# Designing a nanobody against a DUF7673 family protein

The target, a DUF7673 family protein from an unclassified Thioalkalivibrio, presents a chemically mixed and largely helical site. Hydrophobic side chains lie beside an arginine, a histidine and several acids. A binder has to cover the greasy surface without burying polar groups that have no partner. Every structure and binding effect described here comes from computation, with no measurement behind it.

Target sequence (possibly one domain of the protein): MNPATLEALNQLADAAESPTGQGRHVRLFLLGLFNGQEFPFDLTRLRVIDPDLQVAALRVLAFDMRSGTEIDHWISGGAERLARWVRLEIHSQP

Starting binder, a 116-residue nanobody (VHH): EVQLVESGGGLVQAGGSLRLSCAASGSLSGVLLMGWYRQAPGKQRVVVASIDTDDDPKYSNSVKGRFTISRDNAKNTVYLQMNSLKPEDTAVYYCWLLKPGFKFYWGQGTQVTVSS

Residues are numbered sequentially along each chain, not by an antibody scheme. At the start, the binder's CDR2 gathers around target Arg87 and His91, CDR1 rests on target Ala79, Ala83 and Arg87, and CDR3 covers a hydrophobic patch that includes target Phe34, Phe39, Leu82 and Val86. Each step makes swaps in the reference, meaning the best design so far.

## 1. L33E and G101L

Binder Leu33, in CDR1, packs against target Arg87, while Gly101, in CDR3, grazes target Glu70 and Asp72. With both swapped, the design is far less likely to bind, by the model, and is dropped.

No reliable pose emerges. Glutamate might seem a natural partner for arginine, but it gives up leucine's nonpolar surface, and leucine at 101 adds bulk beside two acids. Either could be responsible.

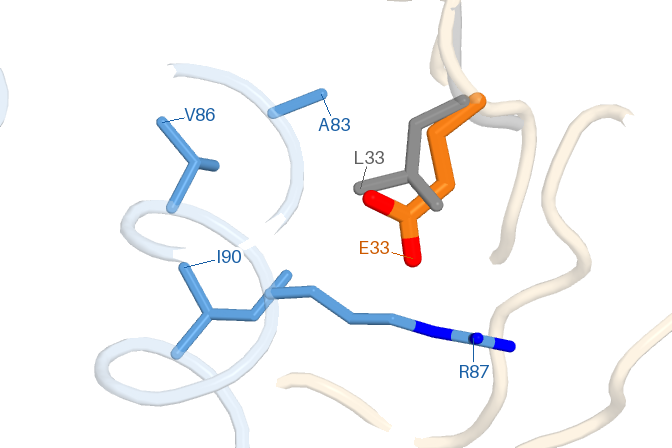
L33E, laid onto the reference pose near target Ala83, Val86, Arg87 and Ile90, with the old side chain in gray, the new one in orange and target residues in blue. Here and below, any dashes link polar atoms that lie close in one sampled model; a bond that most other predictions lack is treated as absent in the text.

## 2. M34A

Binder Met34, in CDR1, has no stable contact with the target. Shortening it to alanine is computed to be favorable, and the variant becomes the reference.

Ala34 makes no steady contact either, so the interface does not explain the gain. An indirect effect on how CDR1 sits is possible.

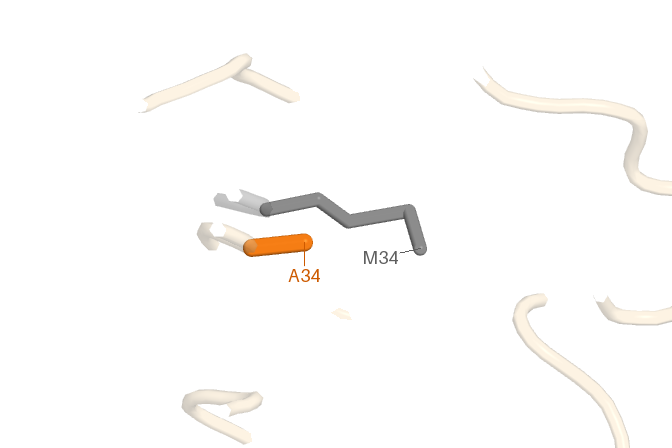
M34A, with no target residue close enough to be drawn.

## 3. K58T

Binder Lys58, in CDR2, lies against target Arg87 and His91. The threonine variant is predicted to bind worse, and lysine stays.

The model cannot place this variant with confidence, which leaves the cause open. Removing a positive charge beside the target's arginine is apparently not enough by itself.

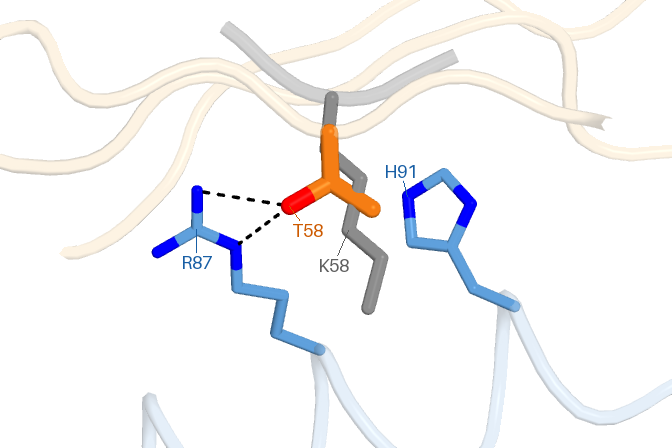
K58T beside target Arg87 and His91.

## 4. K58P

The same binder lysine, resting on target Arg87 and His91, now becomes proline. This swap is computed to be unfavorable and is not kept.

Pro58 still touches both residues, but binder Asp56 loses its backbone hydrogen bond and salt bridge to target Arg87. Proline's rigid ring probably shifts the neighboring stretch of CDR2.

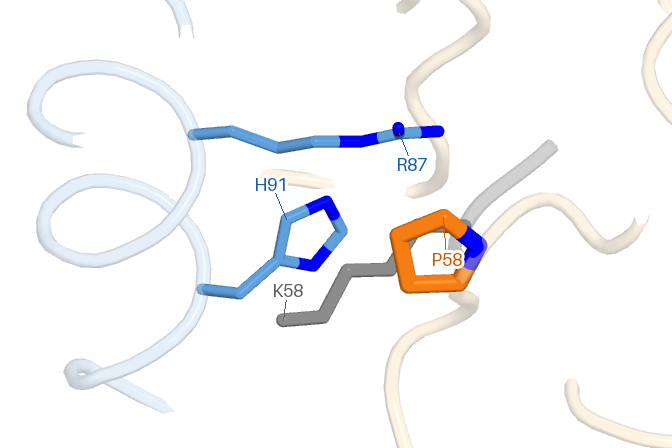
K58P beside target Arg87 and His91.

## 5. K58V, F102V and K103R

Binder Lys58, on target Arg87 and His91, is swapped together with two CDR3 residues. Phe102 packs against target Leu31, Phe34, Asn35, Phe39, Leu82 and Val86, with a backbone hydrogen bond to Asn35, while Lys103 has no lasting contact. The combination is predicted to bind better, and all three swaps enter the reference.

Val58 keeps the lysine's partners, Val102 gives up only target Leu31, and Arg103 remains uninvolved. Binder Gly101 gains a backbone hydrogen bond to target Asp72, and Leu32 settles on target Ala83. Meanwhile, binder Ser50 stops packing on His91 and Asp56 loses its salt bridge to Arg87. A smaller residue at 102 may let CDR3 sit closer, though no single swap can be credited.

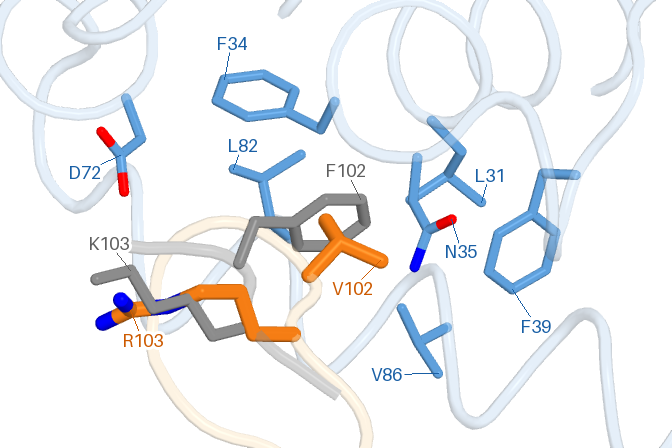
F102V and K103R with target Leu31, Phe34, Asn35, Phe39, Asp72, Leu82 and Val86.

## 6. L32G

Binder Leu32, in CDR1, covers target Ala79 and Ala83. Removing its side chain leaves predicted binding about the same, so the reference stands.

Gly32 only brushes target Ala83, and binder Val102 trades target Val86 for Leu31. The leucine's packing seems to contribute little, or the shift in CDR3 makes up for it.

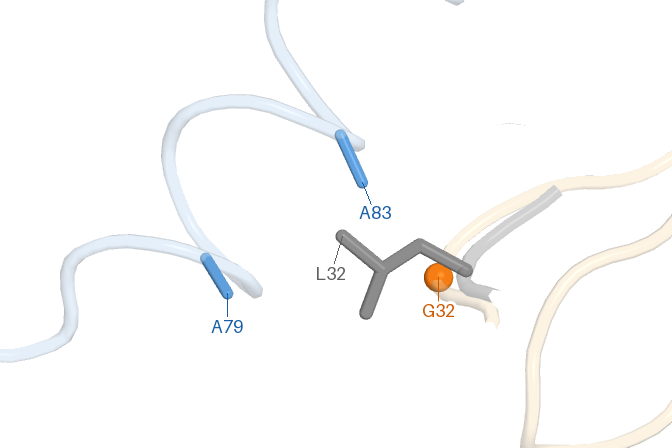
L32G near target Ala79 and Ala83.

## 7. S50T and V102W

Binder Ser50, in CDR2, hydrogen-bonds to target Arg87 and His91 and also has a backbone hydrogen bond to Arg87. Val102 sits on target Phe34, Asn35, Phe39, Leu82 and Val86. The double swap is computed to be strongly unfavorable and is discarded.

Thr50 keeps the side-chain bonds and packs on His91 but loses the backbone bond. Trp102 leaves target Phe39 and Val86 for Asp72, Ala79 and Ala83, hydrogen-bonding to Asp72 as binder Gly101 lets go of it. Binder Asp56 regains its salt bridge, to no net benefit. The indole may be too large for the valine's place, although the threonine could also contribute.

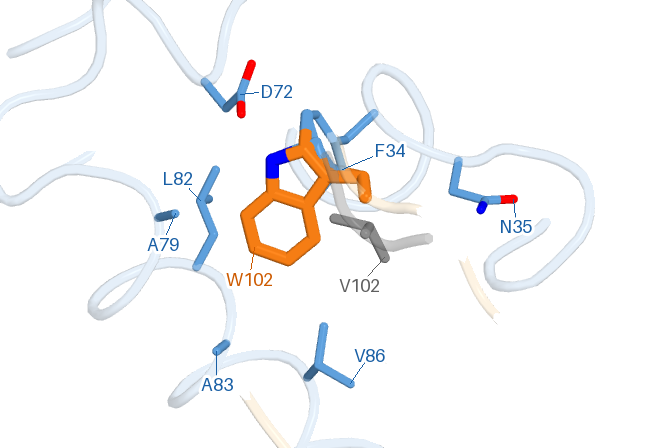
V102W with target Phe34, Asn35, Asp72, Ala79, Leu82, Ala83 and Val86.

## 8. P57I

Binder Pro57, in CDR2, makes only glancing contact with target Arg87. With isoleucine there, the design is about as likely to bind as before, by the model, and the swap is not adopted.

Ile57 is just as peripheral. Binder Asp56 recovers its salt bridge to target Arg87 while Gly101 loses its bond to target Asp72, changes that may offset each other.

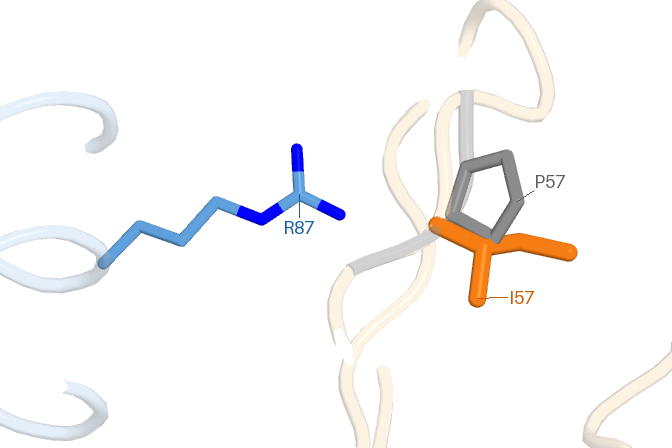
P57I near target Arg87.

## 9. L32I, G101L and F104Y

Binder Leu32 covers target Ala79 and Ala83, Gly101 makes its backbone bond to target Asp72, and Phe104, in CDR3, packs on target Glu38, Phe39 and Val86. Swapped together, they give a design predicted to bind far worse. The reference is unchanged.

There is no trustworthy pose to inspect. G101L also appears in step 1, which makes it a suspect, since glycine allows backbone shapes that leucine does not. The tyrosine hydroxyl or the branched isoleucine could also fit poorly.

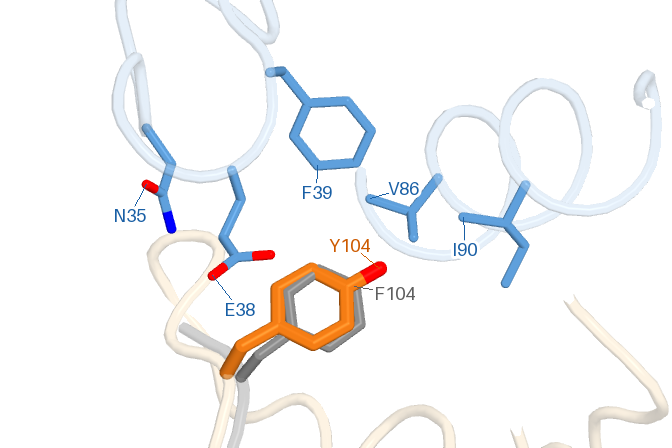
F104Y with target Asn35, Glu38, Phe39, Val86 and Ile90.

## 10. S50W, Y59N and F104N

Binder Ser50 bonds to target Arg87 and His91, Tyr59 in CDR2 skims His91, and Phe104 lies on target Glu38, Phe39 and Val86. By the model, the triple variant is much less likely to bind, and none of its swaps is kept.

Its placement is uncertain. Tryptophan plausibly crowds a tight polar spot, while asparagine at 104 offers a small amide to a mostly greasy surface. Their effects cannot be separated here.

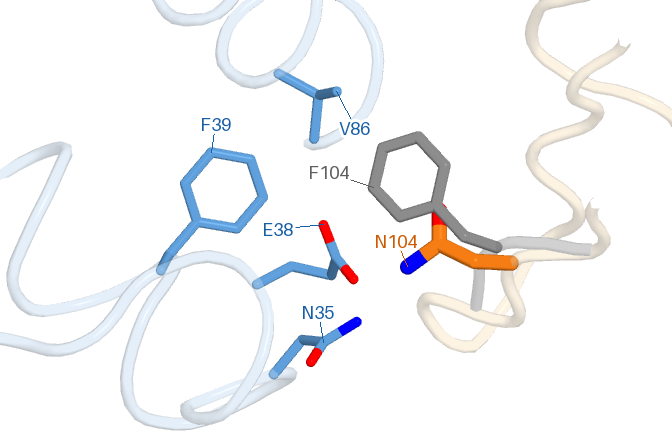
F104N, laid onto the reference pose near target Asn35, Glu38, Phe39 and Val86.

## 11. L33Q, S50G and G101R

Binder Leu33 packs on target Arg87, Ser50 bonds to Arg87 and His91, and the Gly101 backbone bonds to target Asp72. Replacing all three is computed to be highly unfavorable, so the reference holds.

The model finds no dependable pose. Losing both the leucine and the serine hydroxyl probably weakens the hold on Arg87. An arginine at 101 could in principle pair with Asp72, but it does not rescue this combination.

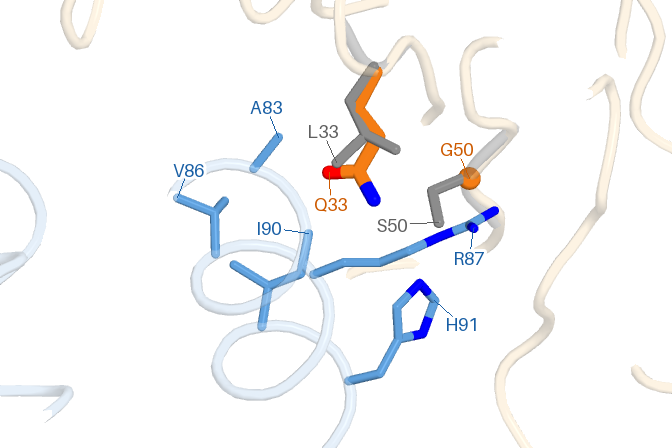
L33Q and S50G, laid onto the reference pose near target Ala83, Val86, Arg87, Ile90 and His91.

## 12. P100G

Binder Pro100, in CDR3, rests on target Ala79. The glycine variant is more likely to bind, by the model, and takes over as the reference.

Gly100 only lightly touches target Asp72, Ala79 and Leu82. Binder Leu32 gains target Glu80, but Gly101 loses its bond to Asp72 and Val102 stops packing on target Asn35 and Phe39. These contacts do not account for the improvement. Removing the proline ring may let the loop relax.

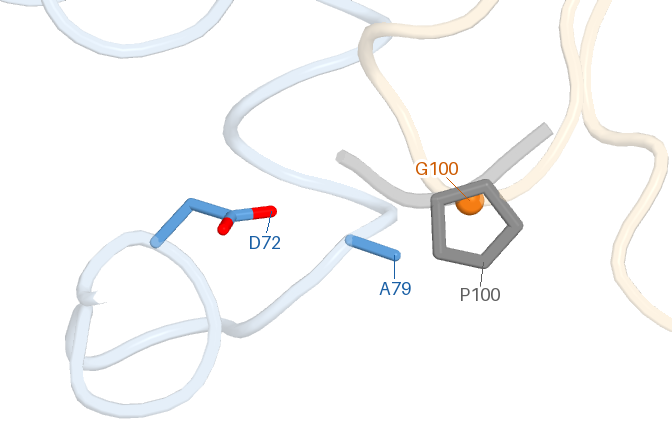
P100G near target Asp72 and Ala79.

## 13. L32Q and V58E

Binder Leu32 now lies on target Ala79, Glu80 and Ala83, and Val58 on target Arg87 and His91. The pair of swaps is predicted to bind better, and both are carried forward.

Gln32 keeps the leucine's contacts, with a polar tip that may suit the neighborhood of Glu80. Glu58 forms a salt bridge with Arg87 and still packs on His91. That charge pair is the likeliest source of the gain, though neither swap is tested alone.

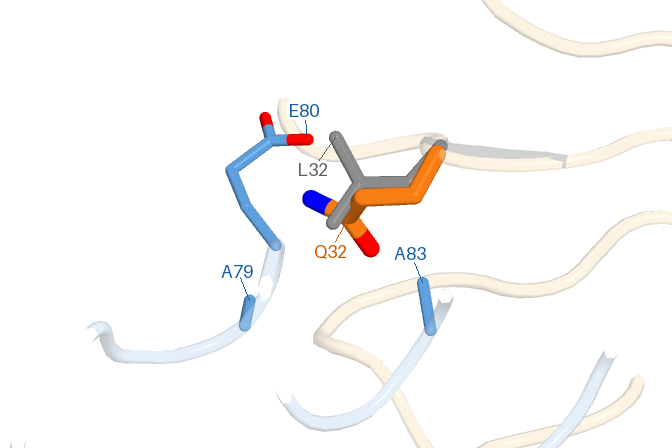
L32Q with target Ala79, Glu80 and Ala83.

## 14. Y59F

Binder Tyr59 has only marginal contact with target His91. Removing its hydroxyl is computed to be roughly neutral, and tyrosine stays.

Phe59 skims His91 in the same way, suggesting that the hydroxyl does little at this interface.

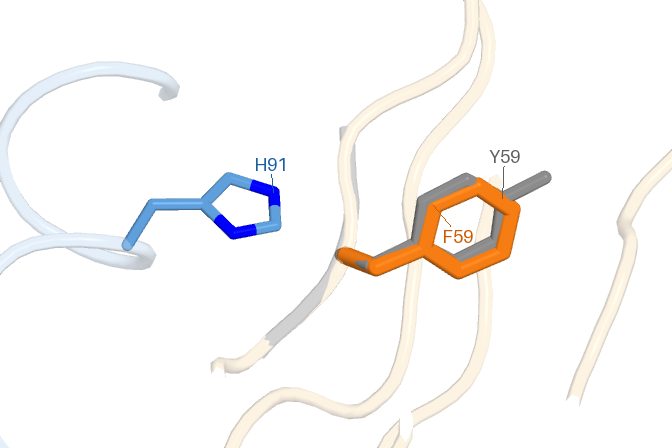
Y59F near target His91.

## 15. V102W

Binder Val102 packs on target Phe34 and Leu82 and has a backbone hydrogen bond to target Asn35. Tryptophan, this time as a lone swap, is predicted to bind far worse and is rejected.

Trp102 keeps Phe34 and the backbone bond and adds a hydrogen bond to target Asp72, but it loses Leu82. As in step 7, the indole appears too bulky for a spot that accepts phenylalanine and valine, and its extra bond does not compensate.

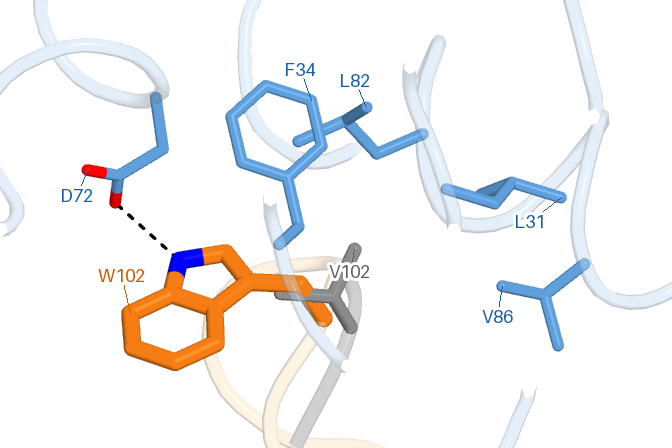
V102W with target Leu31, Phe34, Asp72, Leu82 and Val86.

## 16. S50W

Binder Ser50, hydrogen-bonded to target Arg87 and His91, is swapped by itself. The change is computed to be very unfavorable, and serine is retained.

Trp50 packs on target Ile90 and His91 but makes none of the serine's hydrogen bonds. Binder Asp56 loses its backbone bond to Arg87, and Glu58 loses both its salt bridge and its contact with His91. New contacts from binder Gln32 to the target Ala79 backbone and from Phe104 to Ile90 do not make up the loss. The large ring probably pries CDR2 away from the arginine.

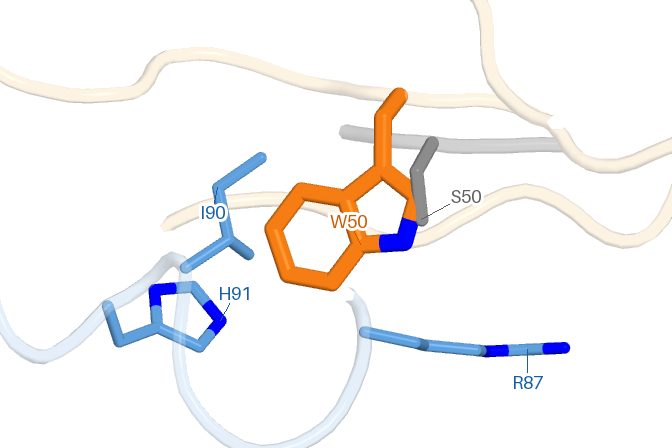
S50W with target Arg87, Ile90 and His91.

## The resulting design

The best design is the reference from step 13, which differs from the start by L32Q, M34A, K58E, P100G, F102V and K103R. It is predicted to bind far better than the starting nanobody, and its interface is modelled with confidence.

Final sequence: EVQLVESGGGLVQAGGSLRLSCAASGSLSGVQLAGWYRQAPGKQRVVVASIDTDDDPEYSNSVKGRFTISRDNAKNTVYLQMNSLKPEDTAVYYCWLLKGGVRFYWGQGTQVTVSS

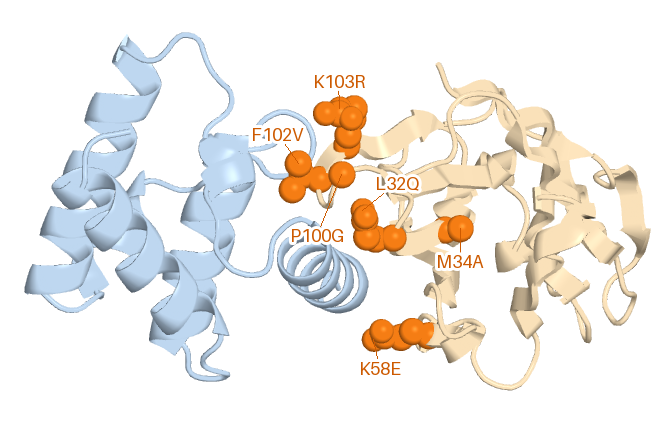
The whole final complex, with the target in pale blue, the binder in pale orange and the side chains that differ from the start as orange spheres.

## What this target wants from a binder

The predictions favor a close polar network around target Arg87 and His91. On the binder, that means a small hydrogen-bonding serine at 50, acids at 52 and 58 for salt bridges to Arg87, and a backbone bond from Asp56. Binder Leu33 packs against the same arginine.

On the hydrophobic surface, the favored design places a compact valine at 102 against target Phe34 and Leu82, and a phenylalanine at 104 against target Glu38, Phe39 and Val86. Binder Leu98 covers target Ala83 and Val86, Val47 and Trp96 meet target Ile90, and framework Arg45 pairs with target Glu38. These last four binder positions, like 52 and 56, are never varied, so their roles rest on modelled contacts alone.

Away from those anchors, the predictions favor alanine at binder position 34 and glycine at 100, while 32, 57 and 59 tolerate some change. They argue most clearly against tryptophan at 50 or 102, and also against threonine or proline at 58. Every variant that replaces binder Leu33, Gly101 or Phe104 is predicted to bind far worse, but always alongside other swaps, so keeping those residues is a precaution.